# Fitting an antibody to a KTSC domain surface

The site on this KTSC domain-containing protein from Pseudomonadota posed a problem of mixed chemistry. Arginines, acidic residues and small nonpolar patches shared one surface, and any binder covering it had to offer something in return for the water it displaced.

Target sequence: MRAHRFPQSSMIARIGYDEETGILSISFHDTGKYLYYDVPVALFEEFCRAPSAGTFFNARIKDDFRCRRDPERRRFGPNA

Starting antibody Fv: VH: QITLKESGPTLVKPTQTLTLTCTFSGFPLDTGIIKISWIRQPPGKALEWLASIWADDSKNYNPSLKSRLTVTKDTSKNQVVLTMTNMDPVDTATYYCARSGKYGFDYWGQGTLVTVSS VL: DIQMTQSPSSLSTSVGDRVTITCRASQDIEEILAWYQQKPGKAPKLLIYDADKLQSGVASRFSGSGSGTDFTFTISSLQPEDVATYFCQQDDKLPFTFGQGTKLEIK

Co-folded model of the target and the binder:
Amino acid sequence: MRAHRFPQSSMIARIGYDEETGILSISFHDTGKYLYYDVPVALFEEFCRAPSAGTFFNARIKDDFRCRRDPERRRFGPNA
Amino acid sequence: QITLKESGPTLVKPTQTLTLTCTFSGFPLDTGIIKISWIRQPPGKALEWLASIWADDSKNYNPSLKSRLTVTKDTSKNQVVLTMTNMDPVDTATYYCARSGKYGFDYWGQGTLVTVSS
Amino acid sequence: DIQMTQSPSSLSTSVGDRVTITCRASQDIEEILAWYQQKPGKAPKLLIYDADKLQSGVASRFSGSGSGTDFTFTISSLQPEDVATYFCQQDDKLPFTFGQGTKLEIK
């Protein structure tokens, strides 16, 4: 599981990528965590380098991949 | 019109390396959401996904076969190539290439039967 | 790996009959499941994606339902051209895996 934080983004707190499943996770500040399916690893790497996480998400991720809200059994904070 | 076609040897001896080429037309492999995958079907058995490759050269391999598989592309020729090392009779199957975008494998080649026998 | 198990393995029935095929996943795959038709000597054809969404150009007699681990594929009124093997496939997690197939024949 690879992860990247966006400390300057007002929209996106962090992203994660699971190479074993091909699933990208995005933690939004206001709406929670969402899973994006069958995402190319190179696209995750570009996302990590994006000058604006919100702009990258809207242009490259938002409408192009299956998306589900991550069901919450028990919350683990950003440091879990 | 979207088409895919597999080409390569139909008979391979045990321990040899198989090289198959997928030649596709009717769409470019140039966006981040379209991928080409290799999938095989042993006679009378379930389909088995082998590998995928995207335009940005991202790749995924079936972990049970990862040490034996390499997938590459040549976008100038509209080709994707699968290499599978150390072939064995249990690898006898029909090999397909298939396209997918957002939802499922929406276009498939005809498949090519590869027999592994001494 | 997520195992996909179909039932029945083969089925013989009459034109006009309702056909039901089931698929069970060994893990929760939400609704991220596809159904394919493979006619003898032909490549697979995508019929249903995301469990219940009909692919463009596919006849409305085909449908799917289910979520989680249990999924159903239905042909509402069997036609002669529906003779084929049908498979489910999970698209949720790598490696992508397929059911063993259901061979459908007409009496």

Every structure and outcome here was computed, and none was measured in a lab. Binder residues carry the prefix VH or VL, and residues without one belong to the target. Numbering is sequential along each chain and follows no antibody scheme. Each variant was built on the reference, the best design up to that point, and compared with it.

## The light chain facing Y37 and R66

The first variant carried VL D92Y in CDR-L3, where the aspartate had only grazed T21, I23 and Y37. Predicted affinity improved, and the variant became the reference. The tyrosine lay against Y37, while VL E30 gained packing with R68 and VL F96 with D38. An aromatic ring probably covered this partly nonpolar patch better than a short, charged side chain could.

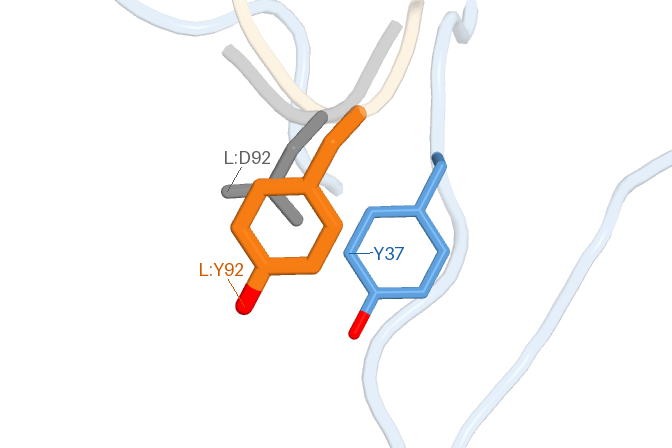
VL D92Y beside Y37, with the old side chain in gray, the new one in orange and the target in blue. Dashes in these pictures mark polar contacts in a single prediction; the text follows the consensus of the predictions, so the two can differ.

VL D50L replaced a CDR-L2 aspartate that had rested against R66 and formed a salt bridge with it. The computed binding outlook was negative, so the aspartate stayed. Leucine hardly reached R66, and VL E31 lost its salt bridge to R68. Leucine branches much as aspartate does, which suggested that the missing charge was the main cost.

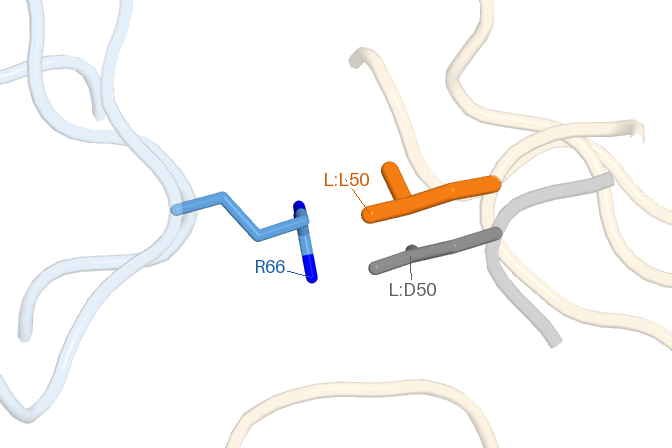
VL D50L with target residue R66.

## The heavy chain facing P40 and R66

VH W54D changed the CDR-H2 tryptophan that had covered D38 and P40. With this mutation, the binder was predicted to fall far short of the reference. The variant could not be placed on the target with confidence, so its contacts were unknown. Plausibly, it had lost a broad packing surface and also brought a negative charge toward D38.

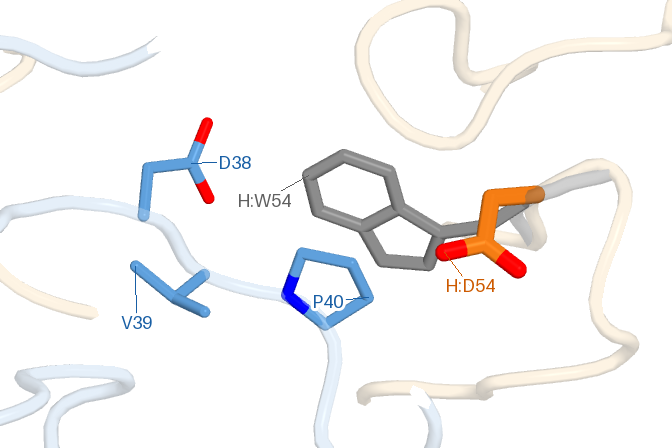
VH W54D laid onto the earlier design's pose, near D38, V39 and P40.

VH Y103D altered a CDR-H3 tyrosine that had only brushed R66 in this reference. Modelled affinity went down. The aspartate found no consistent partner, and VL L94 lost a backbone hydrogen bond with T21. Simply putting an acid near an arginine did not produce a salt bridge, and the ring may have supported the interface in ways its sparse contact did not show.

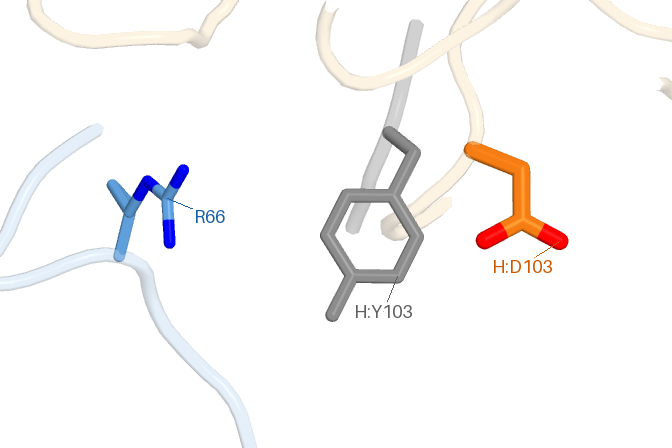
VH Y103D with target residue R66.

## Light-chain loops at T21 and R68

VL K93A shortened a CDR-L3 lysine that had leaned on T21. Its predicted affinity ranked higher, and the alanine was carried forward alongside VL Y92. Alanine still met T21, so the contacts did not explain the gain. One possibility was that a long, flexible, charged side chain had been costly to hold there without an acidic partner.

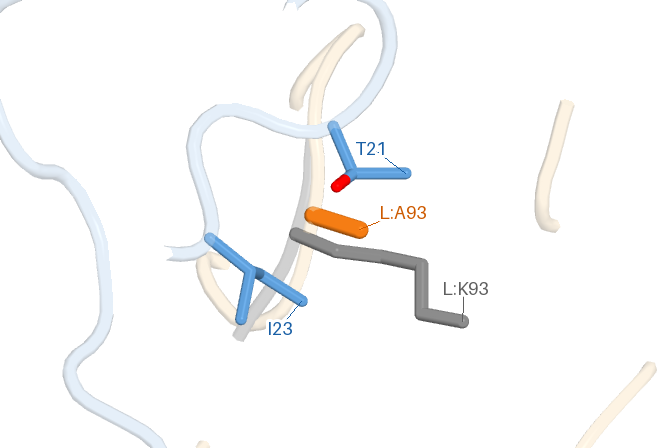
VL K93A near T21 and I23.

VL E30D trimmed a CDR-L1 glutamate that had hydrogen-bonded to Y37 and met R68 through both packing and a salt bridge. The predicted outlook for binding was neutral, and the reference kept its glutamate. Aspartate preserved the hydrogen bond and packing but lost the salt bridge, which therefore seemed dispensable, perhaps because VL E31 could also pair with R68.

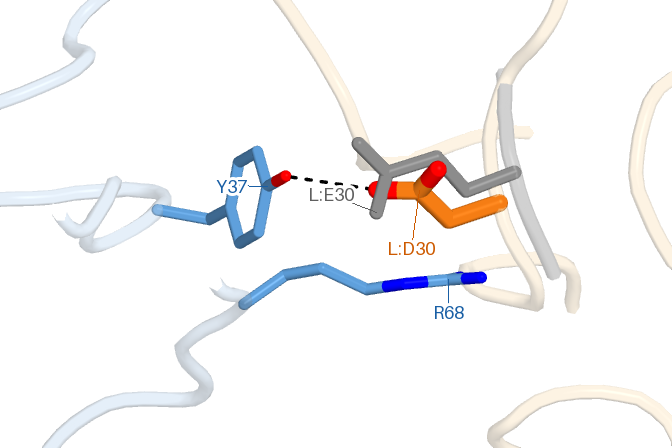
VL E30D with Y37 and R68.

VL A93T put threonine in place of the alanine lying against T21. The resulting binder was expected to underperform the reference. Threonine touched the same residue, leaving no clear explanation in the contacts. Since both lysine and threonine ranked below alanine, the position appeared to prefer a small, nonpolar side chain.

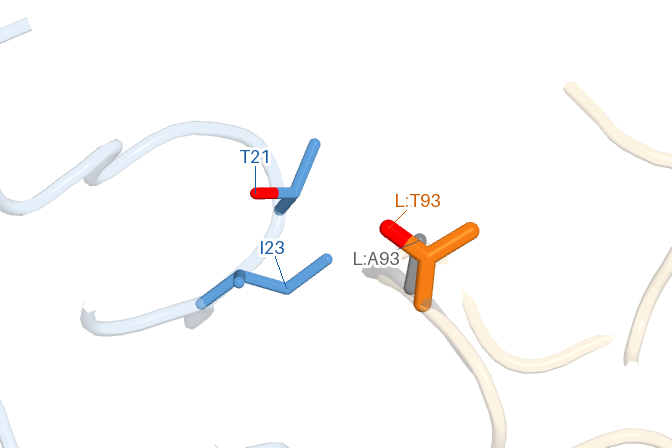
VL A93T near T21 and I23.

## Around the acidic residues D38, D63 and D64

VH K102R exchanged a CDR-H3 lysine that had lain along D64 and F65, hydrogen-bonded to the backbone of D63 and made a backbone hydrogen bond with R66. Computed affinity fell. Arginine kept those hydrogen bonds and added a salt bridge to D64, but the packing with D64 and F65 disappeared, as did that of VH W54 with D38. The fit of the lysine apparently mattered more than an added charge pair.

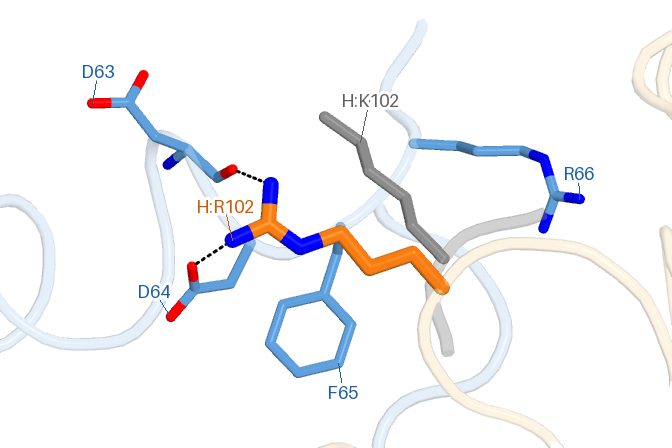
VH K102R alongside D63, D64, F65 and R66.

VH W54A + VL D50I replaced both the tryptophan over D38 and P40 and the aspartate paired with R66. Predicted affinity was severely compromised. No reliable binding arrangement emerged, and the damage could not be divided between the mutations, although earlier substitutions had shown each position to be sensitive.

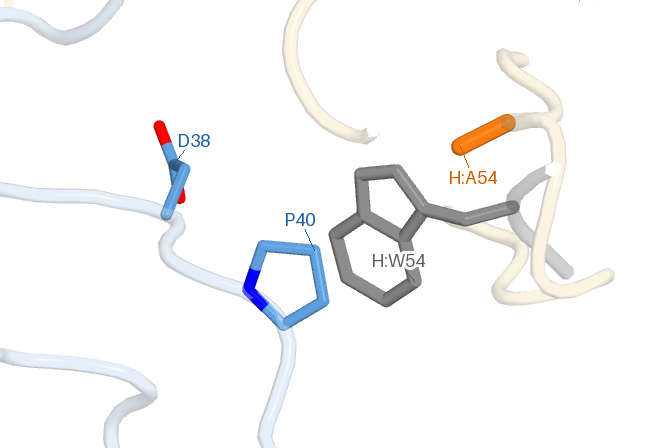
VH W54A, one mutation of the pair, with D38 and P40.

VL F96R introduced arginine where a CDR-L3 phenylalanine had sat against D38. The modelled binding outlook was strongly negative. Arginine did form a salt bridge with D38, but that acid now also lay close to VL D91. Packing was lost between VH I33 and F65, VH W54 and D38, and VH D56 and A42. The new pairing probably came at the price of unsettling the heavy chain's fit.

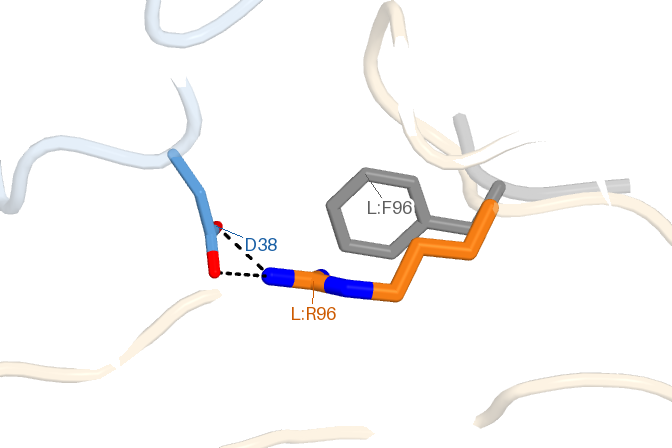
VL F96R with target residue D38.

## From F65 to the A42 helix and the arginines

VH I33T placed threonine in CDR-H1, where isoleucine had contacted D64 and F65. The variant was predicted to track the reference closely and was not adopted. Threonine held those contacts, although VH W54 no longer packed against D38. Both side chains branch at the beta carbon, and that shared shape may have been enough.

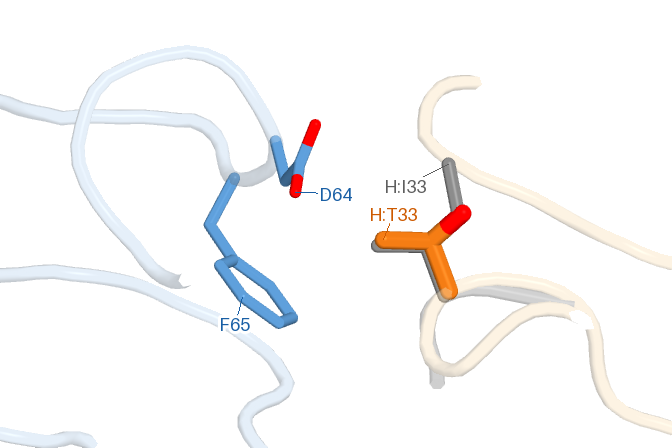
VH I33T beside D64 and F65.

VH D56I + VL E31D changed an acid in each chain. VH D56 had touched A42 while sitting near the like charge of E46, and VL E31 had packed and formed a salt bridge with R68. Predicted affinity went up, and both mutations entered the reference. The isoleucine spread across P40, A42 and L43. VL D31 kept the salt bridge to R68, while VL D50 gained one and VL E30 lost its own. Trading repulsion for nonpolar packing was a plausible reason, but neither mutation was tested alone.

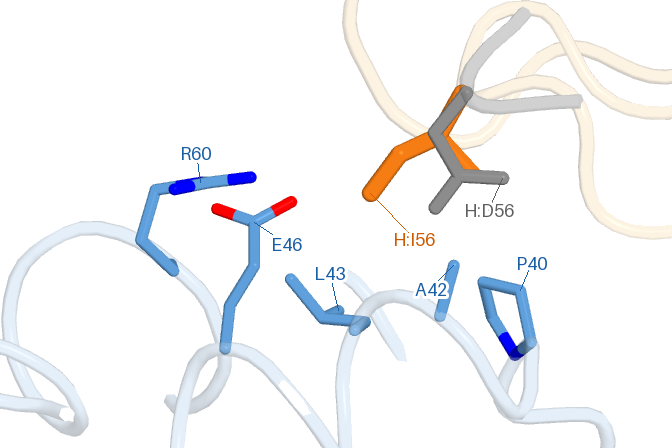
VH D56I with P40, A42, L43, E46 and R60.

VH I33T was then tried on this new reference, in which isoleucine still met D64 and F65. Computed affinity was essentially unaltered, and isoleucine remained. Threonine again made the same contacts, reinforcing the inference that this position tolerated a smaller, more polar residue.

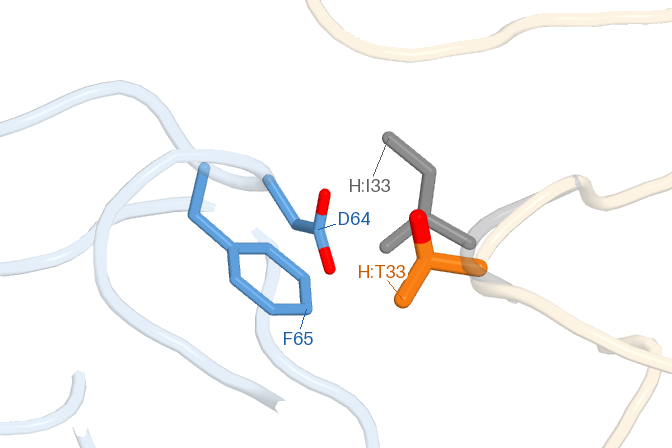
VH I33T in the updated reference, beside D64 and F65.

VL D50I, this time alone, replaced an aspartate that now formed salt bridges with R66 and R68. The binding outlook was predicted to be much poorer. Isoleucine rested on R66 but could not pair with either charge, and VL D91 lost its packing with R66. Together with the leucine variant, this suggested that nonpolar contact was no substitute for a carboxylate here.

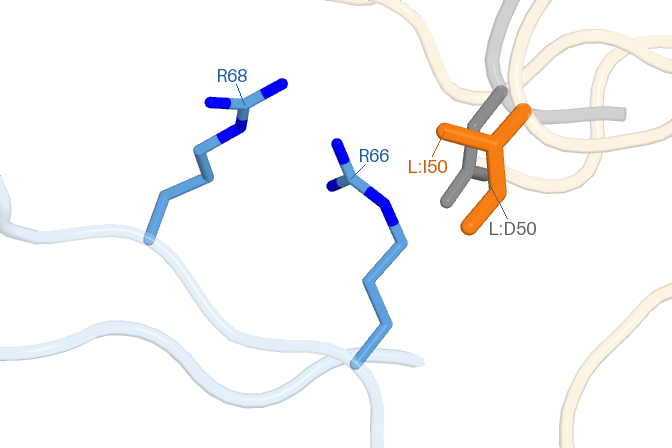
VL D50I with R66 and R68.

## Across CDR-H3, CDR-L3 and CDR-H2

VH G104K + VL Y92D added a side chain at a glycine that had skimmed R66, and restored aspartate where tyrosine had covered I23 and Y37. The binder was expected to trail the reference by a wide margin. Lysine made no lasting target contact, and aspartate scarcely reached I23 and Y37. Losing the ring probably contributed, given the first variant. A positive charge near R66 may also have hurt, but its share was not isolated.

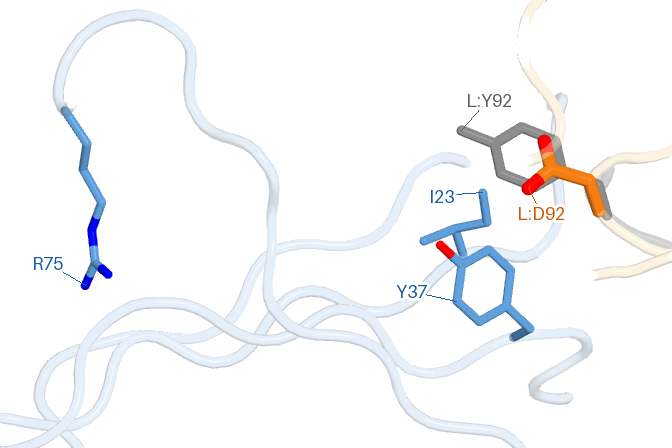
VL Y92D with I23, Y37 and R75.

VH Y103W + VL A93T enlarged the ring that now lay against R66 and replaced the alanine at T21. Modelled affinity dropped. Both new residues kept the same partners, so the contacts gave no explanation. VL A93T had already been unfavorable alone and might have accounted for the result, leaving the effect of tryptophan uncertain.

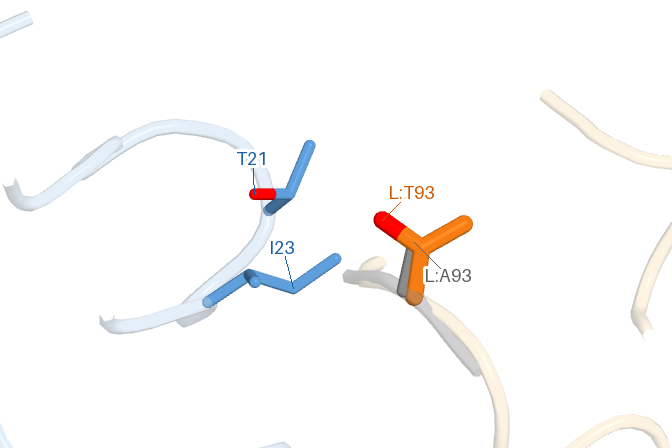
VL A93T from the paired variant, near T21 and I23.

VH S58F + VH Y103Q changed a serine that had touched P40 and hydrogen-bonded to the backbone of V41 and A42, along with the tyrosine at R66. Predicted affinity ranked far lower. Phenylalanine contacted P40 and V41 without those hydrogen bonds, and glutamine made only glancing contact with R66. VH I56 lost A42, while VH W54 gained F65. A small hydroxyl probably suited the backbone at the start of this helix, though either mutation could have driven the decline.

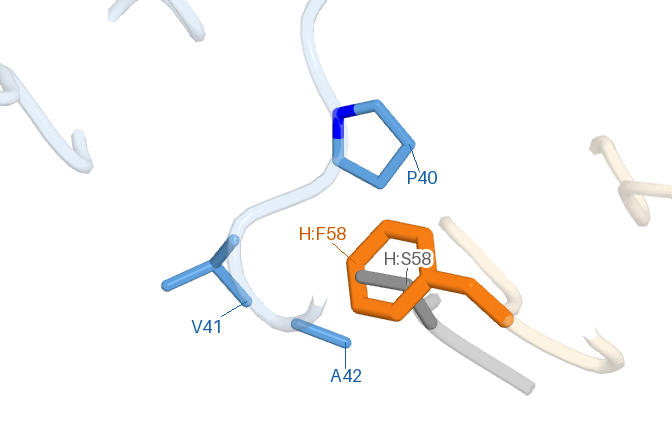
VH S58F with P40, V41 and A42.

## What this target wants from a binder

The best design overall carried VH D56I + VL E31D + VL D92Y + VL K93A. It was predicted to bind far better than the start, with a confidently modelled interface.

Final sequence: VH: QITLKESGPTLVKPTQTLTLTCTFSGFPLDTGIIKISWIRQPPGKALEWLASIWAIDSKNYNPSLKSRLTVTKDTSKNQVVLTMTNMDPVDTATYYCARSGKYGFDYWGQGTLVTVSS VL: DIQMTQSPSSLSTSVGDRVTITCRASQDIEDILAWYQQKPGKAPKLLIYDADKLQSGVASRFSGSGSGTDFTFTISSLQPEDVATYFCQQDYALPFTFGQGTKLEIK

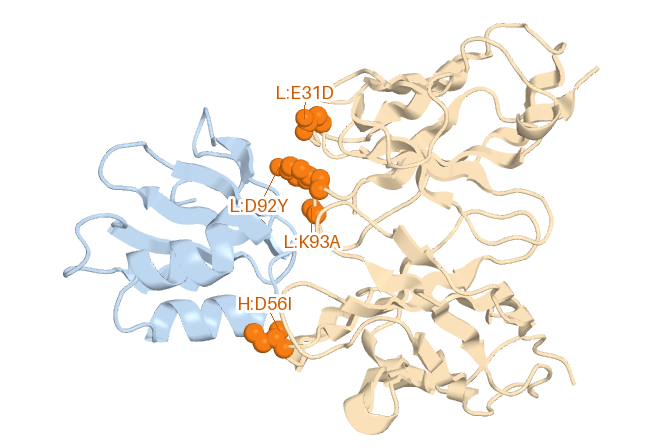
The whole final complex, with the target in pale blue, the binder in pale orange and side chains that differ from the start as orange spheres.

The predictions favored an acidic light-chain surface facing R66 and R68. Aspartate at VL 50 had the clearest support, with VL D31 and VL D91 also forming salt bridges. Nearby, they favored an aromatic ring at VL 92 over I23 and Y37, and a small alanine at VL 93 beside T21.

Around D38 and P40, the preferred residues were the aromatic VH W54 and VL F96, while the unvaried VH K35 paired with the charge of D38. Lysine suited VH 102 along D63 to R66. With evidence only from paired mutations, the predictions also favored a nonpolar residue at VH 56 and a small hydrogen-bonding one at VH 58. Tyrosine remained the best-supported choice at VH 103, whereas VH 33 accepted threonine and VL 30 accepted aspartate.

The changes to avoid were nonpolar replacements for VL D50, charged replacements for the interface aromatics, and lysine or threonine at VL 93. The predictions also argued against adding a salt bridge at the expense of existing packing.